The starting design is a nanobody directed at a GAF domain-containing protein from Streptomyces, and all three of its CDR loops meet the target. Structures and effects on binding alike are computed here, judged from modelled interfaces rather than measured.

Target: MNTGRLLLLPDDPEAPERERRLAARGLGAAPVPALDAHAARLAAGAGAPFAGVNFVHTDHQYLAGLHPPGVPAAARRVARAHGFSPYVVVRRKALVLDDVLDYPRFSPNEAVDFSGIRAYLGAPLTDHDGFVLGTLWAAAREPRDWGREALALVKTLAAEVAPLVRGTAGA

Starting nanobody: EVQLQASGGGLVQAGGSLRLSCAASRSVISYLNVGWYRQAPGKQRELVASIAVDGVTTYPDSVKGRFAISRDNAENTVYLQMNSLKPEDTAVYYCNTENPFGRDFWGQGTQVTVSS

Modelled complex:
Amino acid sequence: MNTGRLLLLPDDPEAPERERRLAARGLGAAPVPALDAHAARLAAGAGAPFAGVNFVHTDHQYLAGLHPPGVPAAARRVARAHGFSPYVVVRRKALVLDDVLDYPRFSPNEAVDFSGIRAYLGAPLTDHDGFVLGTLWAAAREPRDWGREALALVKTLAAEVAPLVRGTAGA
Amino acid sequence: EVQLQASGGGLVQAGGSLRLSCAASRSVISYLNVGWYRQAPGKQRELVASIAVDGVTTYPDSVKGRFAISRDNAENTVYLQMNSLKPEDTAVYYCNTENPFGRDFWGQGTQVTVSS
């Protein structure tokens, strides 16, 4: 019996439907300039060095929007367990981590060790019918007091994502 | 902090083969995006192969069909198999993580020299 095993990520029964919706909209496989710009707005408003838009696939995540710019398309693929966006998607609620190391559930996450992430602020990206496709988030390599204003901002900007990408889904 | 180290370079005749290794400082290679790069004298560093965490590989046209990147989790290593080598493949080869939040650290490269 292995009592030291880390807890697995929560089950994600909506993963097959999310994959279908992402494919139907042509999302989650390439950078989207409008989403890079949206990430930059969040980074500026929250005072954070990093921000992005993740679409959560069955076996990986894709950073369709990312700030700072300049990351090539191939490097925007991250492991399914990397970071905290899978928790936001399954919970369907925003997640506010002023210091990830204060949370035993999150502190073992590879984003801490491999990317140096110490602070995270994320909100779910909701499709027209309430289905969660991914996350809009901000992050930093040092602890950060996000506060109510940053939380309100990420929720507001997350609600704007579906209109921004609706034209691509019509293709 | 994860560090990657390239090795396996050498002198080889045109048409020959060589396998380069990229080892991680810790047993975590399966969680990393890894890229192989090369830099010839007087030229810019260029990507020649990448492998994503989910196994998707990419290659530029100049090496497609001749180079193959692979990952061996048991050995904690990413390999670059180089076949049908040409003199223009002569360069110092590097590996690095392609983590969007990673640090820009290039480590030592390994010299590959292809004689005509």

Residues are numbered sequentially along each chain, not by an antibody scheme. The binder's Val2, Val28 and Tyr31 gather around target Phe114, while binder Arg26 pairs with target Asp113. CDR2 surrounds target Arg77, which forms a salt bridge with binder Asp54. In CDR3, Phe101 nestles against the target's Phe50, Ser115 and Trp137.

Each step makes substitutions in the parent, the best binder so far, and is compared with it.

## Step 1: Positions 52 and 56

Suppose we change alanine 52 to aspartate and valine 56 to tryptophan. What happens to binding? It would probably weaken sharply.

Both original side chains rest against target Arg77. Aspartate might seem a natural partner for arginine, but the variant has no reliable modelled pose. Crowding, or the cost of burying a charge, could be responsible.

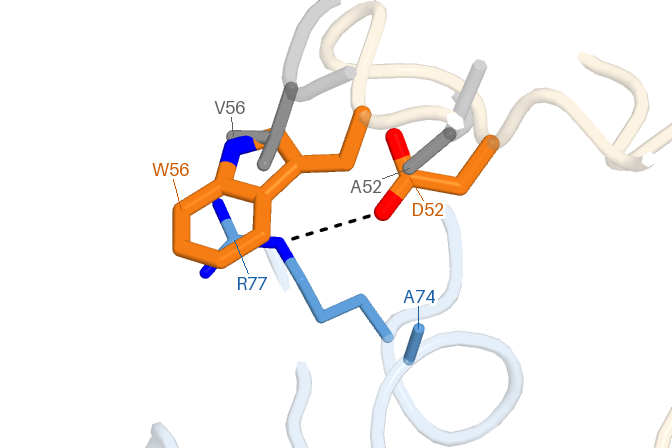
Alanine 52 to aspartate and valine 56 to tryptophan near target Ala74 and Arg77, with old side chains in gray, new ones in orange and target residues in blue. These views use one predicted model apiece and draw its polar contacts as dashes; a bond that most other predictions lack is treated as absent in the text.

## Step 2: Positions 30 and 99

How do serine 30 to arginine and asparagine 99 to histidine affect recognition of the target? Predicted recognition suffers badly.

Binder Ser30 has no lasting contact, whereas Asn99 hydrogen-bonds to target Ser115 and the backbone of Phe114. A bulkier ring may not fit there, though with no convincing pose we cannot tell which substitution matters.

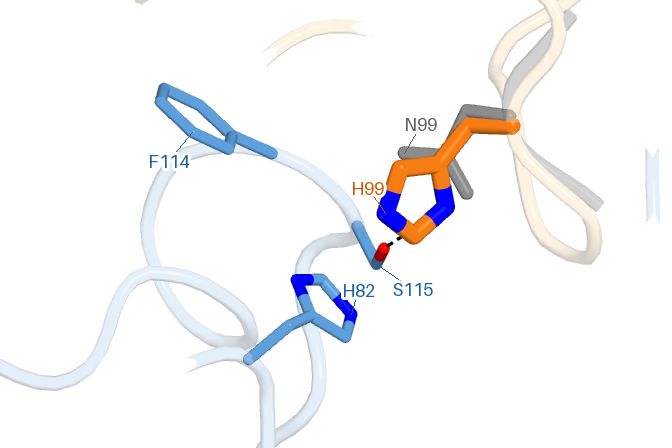
Asparagine 99 to histidine, with target His82, Phe114 and Ser115.

## Step 3: Positions 54 and 100

Do aspartate 54 to glycine and proline 100 to leucine reduce affinity? Yes, computed affinity falls steeply.

Glycine gives up the salt bridge to target Arg77 and the packing against His60. Leucine puts a larger side chain where proline meets target Leu63 and Val78. Either could explain why the variant finds no settled position.

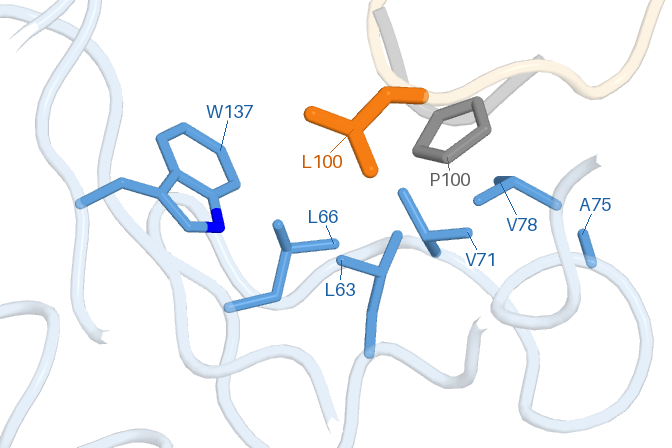
Proline 100 to leucine among target Leu63, Leu66, Val71, Ala75, Val78 and Trp137.

## Step 4: Positions 54 and 102

Is aspartate 54 to glycine with glycine 102 to phenylalanine enhancing, reducing or neutral for affinity? Strongly reducing, by prediction.

Binder Gly102 only grazes target Arg141, and the variant again cannot be placed reliably. Losing Asp54 is common to this step and the previous one, which casts suspicion on the missing salt bridge without proving the case.

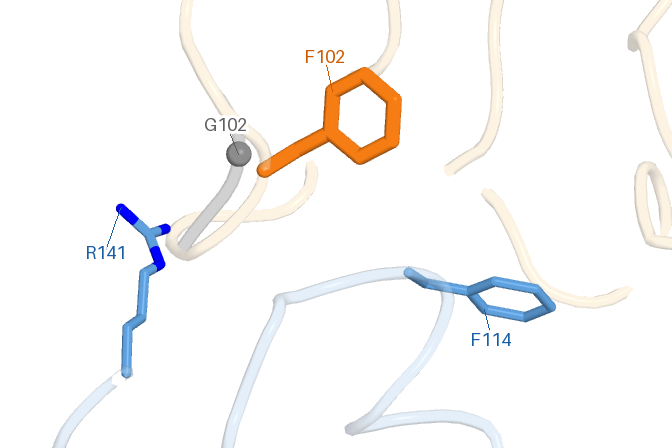
Glycine 102 to phenylalanine, with target Phe114 and Arg141.

## Step 5: Positions 53 and 102

Do valine 53 to alanine and glycine 102 to isoleucine strengthen binding? No, modelled binding gets much weaker.

Binder Val53 lies against target Val78 and Ala79, and alanine would cover less of that hydrophobic patch. Isoleucine may also constrain the CDR3 backbone. No dependable pose emerges to distinguish these ideas.

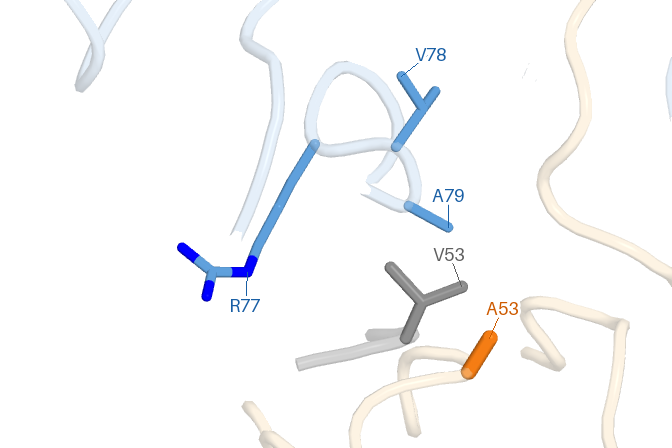
Valine 53 to alanine beside target Arg77, Val78 and Ala79.

## Step 6: Positions 56 and 102

Do valine 56 to glutamate and glycine 102 to glutamine give better affinity than the parent has? No, predicted affinity is about equal.

Binder Glu56 trades packing on target Arg77 for a salt bridge, while Gln102 merely brushes the surface. Binder Tyr31 gains contact with target Ala79, but hydrogen bonds from binder Asn33 to target Arg77 and binder Asn99 to target Ser115 disappear. Gains and losses plausibly cancel, and the starting design remains the parent.

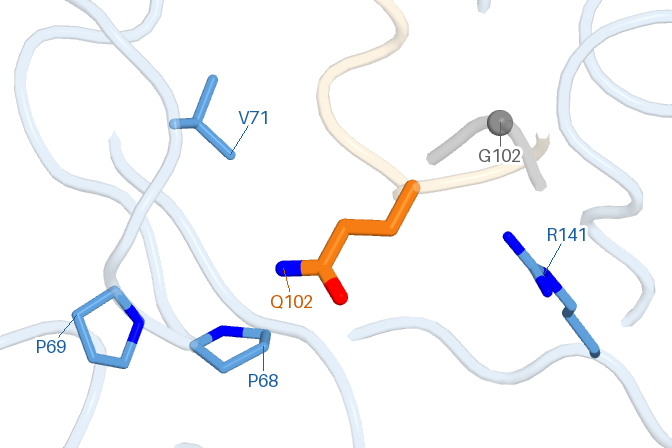
Glycine 102 to glutamine near target Pro68, Pro69, Val71 and Arg141.

## Step 7: Positions 31 and 56

What if we introduce tyrosine 31 to phenylalanine and valine 56 to threonine? Binding would probably weaken.

The first removes a hydroxyl from a ring that leans on target Phe114. The second adds one to a side chain that rests on target Arg77. Modest as these substitutions look, the pose becomes uncertain, and the contacts do not say why.

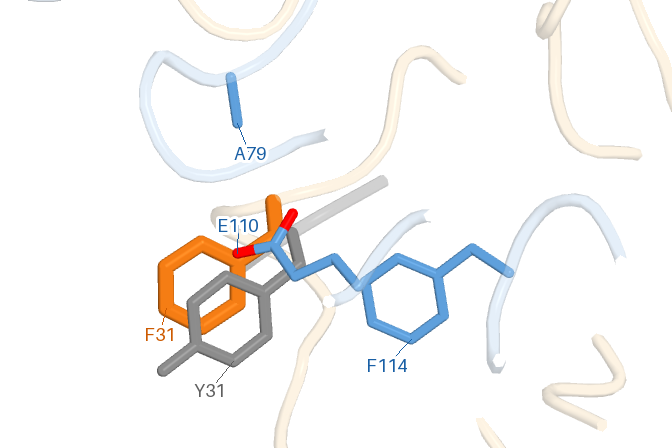
Tyrosine 31 to phenylalanine, with target Ala79, Glu110 and Phe114.

## Step 8: Positions 53 and 101

What do valine 53 to asparagine and phenylalanine 101 to asparagine do to recognition? It is predicted to suffer greatly.

Both replace hydrophobic side chains with a polar amide. Asparagine is probably a poor stand-in for Phe101 against the target's aromatic Phe50 and Trp137, and for Val53 against target Val78. The variant has no credible pose.

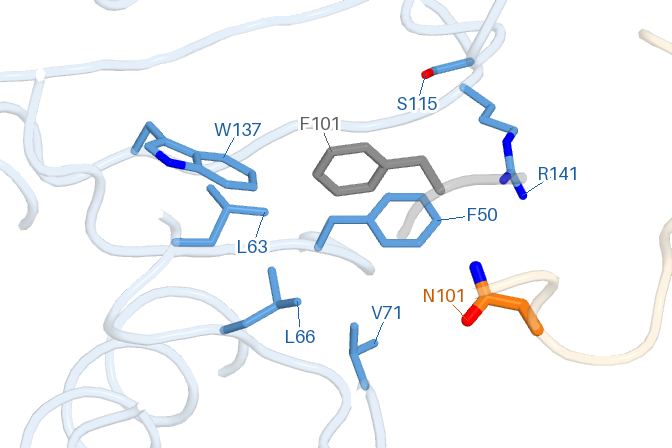
Phenylalanine 101 to asparagine, laid onto the parent's pose, with target Phe50, Leu63, Leu66, Val71, Ser115, Trp137 and Arg141.

## Step 9: Positions 98 and 100

Do glutamate 98 to leucine and proline 100 to alanine reduce affinity? No, computed affinity increases.

Binder Glu98 lay against target Ala75, which offers nothing to a charge. Leucine reaches both Ala75 and Pro72, a likely better match. Binder Ala100 touches target Leu66 in place of Leu63 and Val78.

Elsewhere, binder Tyr31 reaches target Glu110 and binder Asn33 bonds to the backbone of target Ala74, although binder Asn99 loses its hydrogen bonds. The credit cannot be divided, and both substitutions pass into the new parent.

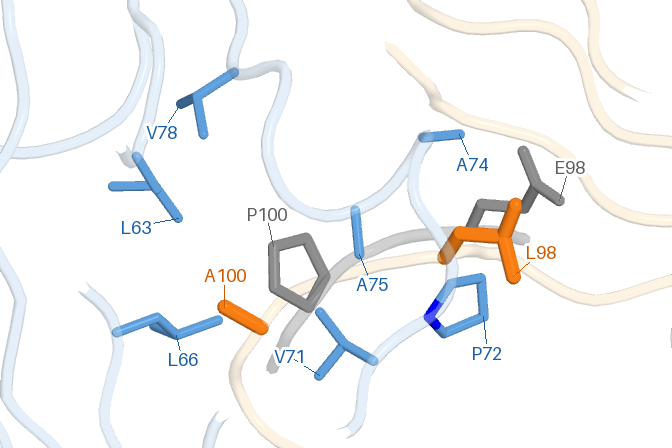
Glutamate 98 to leucine and proline 100 to alanine, with target Leu63, Leu66, Pro72, Ala75 and Val78.

## Step 10: Positions 99 and 102

How should we classify asparagine 99 to aspartate with glycine 102 to phenylalanine? As neutral for predicted affinity.

Binder Asn99 now only skims the target, and aspartate restores a hydrogen bond to target Ser115. Phenylalanine, like glycine, hardly meets target Arg141. Its tolerance here adds to the suspicion that losing Asp54 drove step 4, though the parent differs. Neither substitution is kept.

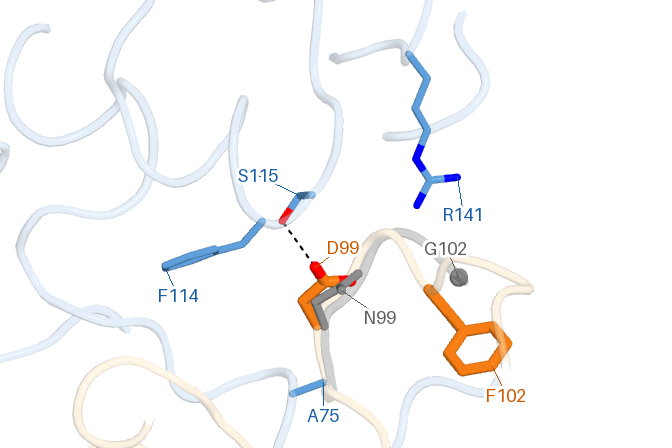
Asparagine 99 to aspartate and glycine 102 to phenylalanine, with target Ala75, Phe114, Ser115 and Arg141.

## Step 11: Positions 50 and 103

Do serine 50 to asparagine and arginine 103 to asparagine strengthen binding? No, it is expected to weaken.

Binder Asn50 makes fuller contact with target Ala74 than serine did. Replacing Arg103 removes a positive charge near target Arg141, but also the packing against it, and Asn103 finds no regular partner. The long side chain may be worth more than the repulsion costs.

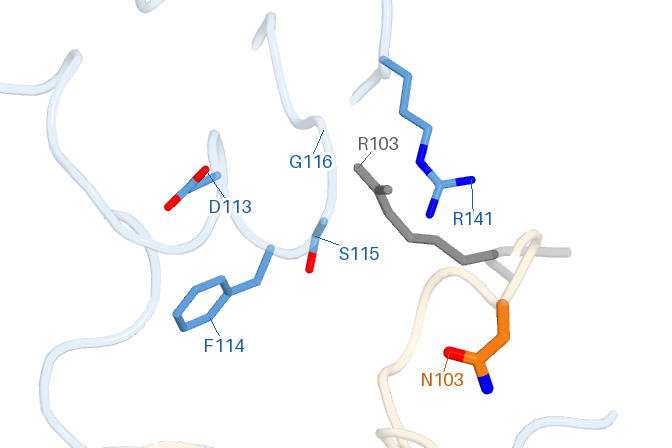
Arginine 103 to asparagine near target Asp113, Phe114, Ser115 and Arg141.

## Step 12: Positions 31 and 52

Do tyrosine 31 to histidine and alanine 52 to isoleucine improve on the parent's affinity? No, modelled affinity is poorer.

Binder His31 keeps tyrosine's packing on target Glu110 and Phe114 and adds a hydrogen bond to Glu110. Binder Ile52 touches target Ala74 as well as Arg77, but its neighbour Val56 loses hold of that arginine. The larger side chain may be crowding CDR2.

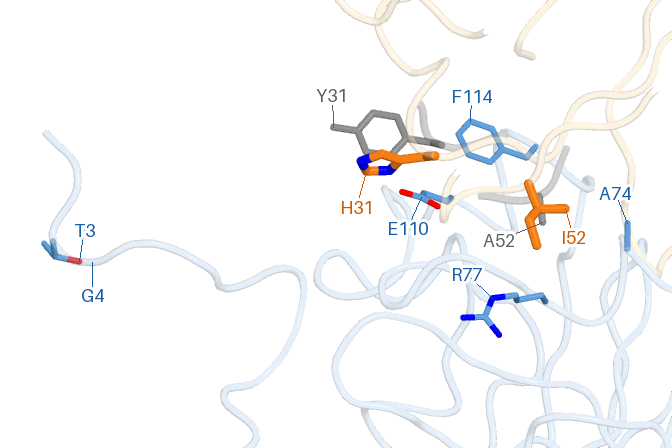
Tyrosine 31 to histidine and alanine 52 to isoleucine, with target Ala74, Arg77, Glu110 and Phe114.

## Step 13: Positions 56 and 99

Suppose we make valine 56 to phenylalanine and asparagine 99 to aspartate. How would binding respond? It would likely improve.

Binder Phe56 packs against target Arg77 as valine did, and an aromatic face is a good partner for arginine's flat, charged tip. Binder Asp99 again hydrogen-bonds to target Ser115, and binder Ala52 settles against target Ala74. Since Asp99 was part of a neutral pair earlier, Phe56 may contribute more, but neither is tested alone. Both are carried forward.

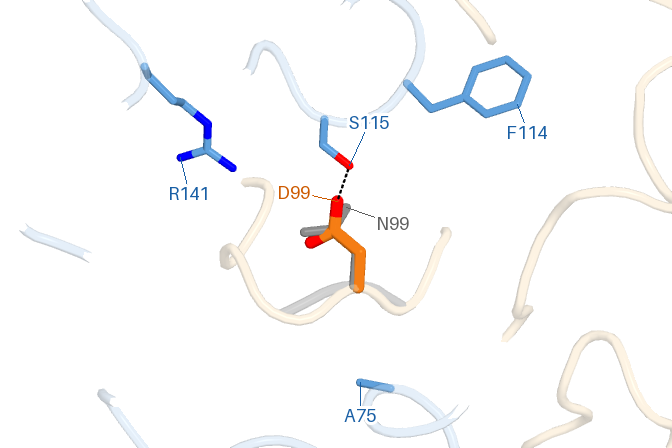
Asparagine 99 to aspartate, with target Ala75, Phe114, Ser115 and Arg141.

## Step 14: Positions 28 and 31

How does recognition change with valine 28 to proline and tyrosine 31 to histidine? It is predicted to improve.

Both positions let go of target Phe114, and binder Ser27 moves against it instead. Binder His31 hydrogen-bonds to target Glu110 and rests on Ala79. Proline makes no lasting contact, so it may act by reshaping CDR1.

The gain comes despite losing the salt bridge between binder Arg26 and target Asp113, and binder Ala100's contact with target Leu66. It also hints that Ile52 was the trouble in step 12. This variant becomes the parent.

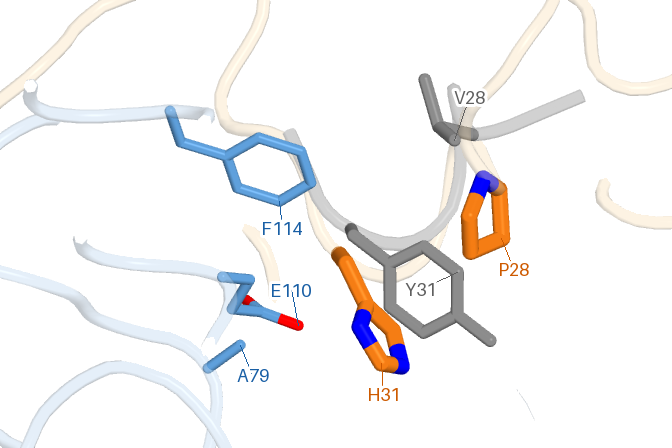
Valine 28 to proline and tyrosine 31 to histidine, with target Ala79, Glu110 and Phe114.

## Step 15: Positions 56 and 98

Do phenylalanine 56 to asparagine and leucine 98 to isoleucine lower affinity? Yes, computed affinity drops a long way.

Binder Phe56 spans target Ala73 and Arg77, whereas asparagine scarcely reaches the arginine. Isoleucine keeps target Pro72 but loses Ala75, perhaps because it branches nearer the backbone. Binder Ala52 and Val53 also shed contacts, suggesting a wider loosening.

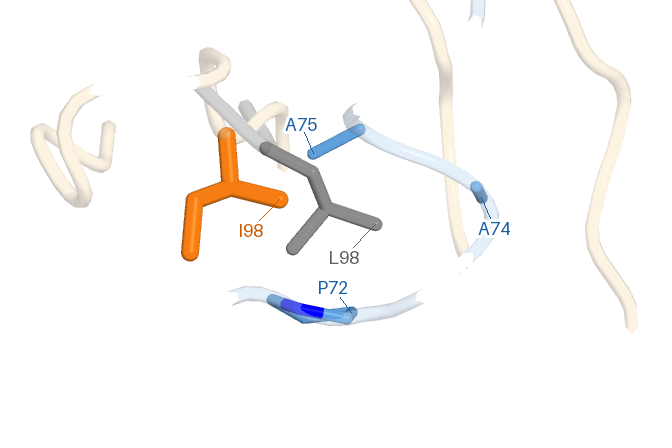
Leucine 98 to isoleucine beside target Pro72, Ala74 and Ala75.

## Step 16: Positions 98 and 103

Is leucine 98 to threonine with arginine 103 to asparagine enhancing, reducing or neutral? It is predicted to reduce affinity.

Threonine, branched like isoleucine, likewise keeps target Pro72 and loses Ala75. In the parent, binder Arg103 bonds to the backbone of target Asp113 and lies against Ser115. Asparagine bonds to target Arg141 and the Ser115 backbone instead, while binder Ser27 and Phe56 lose some packing. The new hydrogen bonds apparently do not make up the difference.

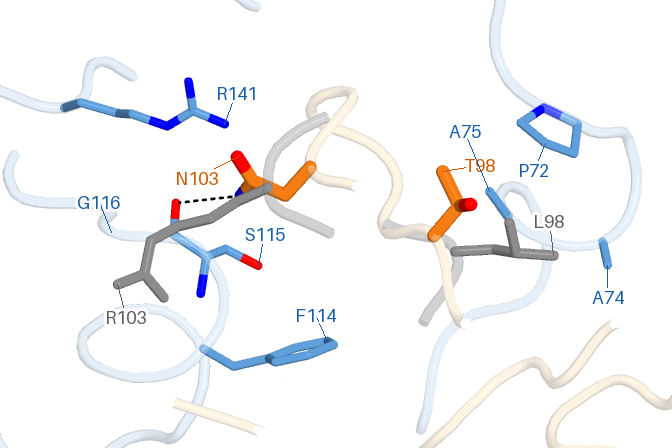
Leucine 98 to threonine and arginine 103 to asparagine, with target Pro72, Ala75, Phe114, Ser115 and Arg141.

## What this target wants

The best design comes from step 14 and carries Pro28, His31, Phe56, Leu98, Asp99 and Ala100. Its modelled interface is confident, and it is predicted to bind far better than the start.

Final nanobody: EVQLQASGGGLVQAGGSLRLSCAASRSPISHLNVGWYRQAPGKQRELVASIAVDGFTTYPDSVKGRFAISRDNAENTVYLQMNSLKPEDTAVYYCNTLDAFGRDFWGQGTQVTVSS

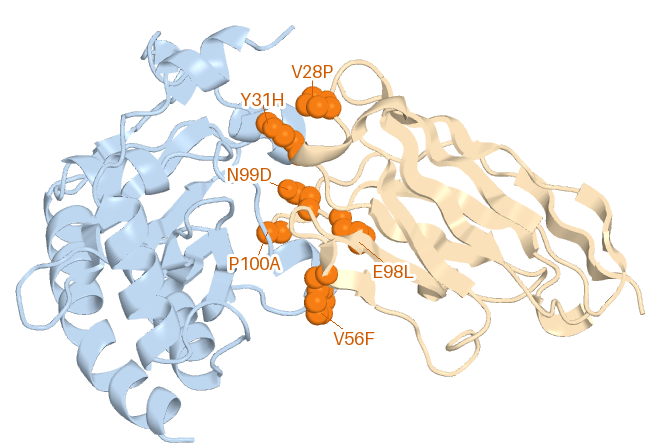
The whole final complex, with the target in pale blue, the binder in pale orange and side chains that differ from the start as orange spheres.

The predictions favor enclosing target Arg77 with a small residue at binder position 52, a hydrophobic valine at 53, an aspartate at 54 and a phenylalanine at 56. In CDR3, they favor Leu98 across target Pro72 and Ala75, a small residue at 100, and the aromatic Phe101 against target Phe50, Ile117 and Trp137.

Polar contacts complete the fit: binder His31 with target Glu110, binder Asp99 with target Ser115, and binder Asn33 and Arg103 with the target's backbone. Target Phe114 stays covered by binder Val2, Ser27, Leu32 and Phe105.

Since every substitution came in a pair, the cautions are inferences. The predictions argue against enlarging binder position 52, trimming 53 or 54, shortening 103, placing asparagine at 53, 56 or 101, and branching near the backbone at 98. An extra salt bridge or hydrogen bond does not by itself improve predicted binding, so the surrounding packing is worth preserving.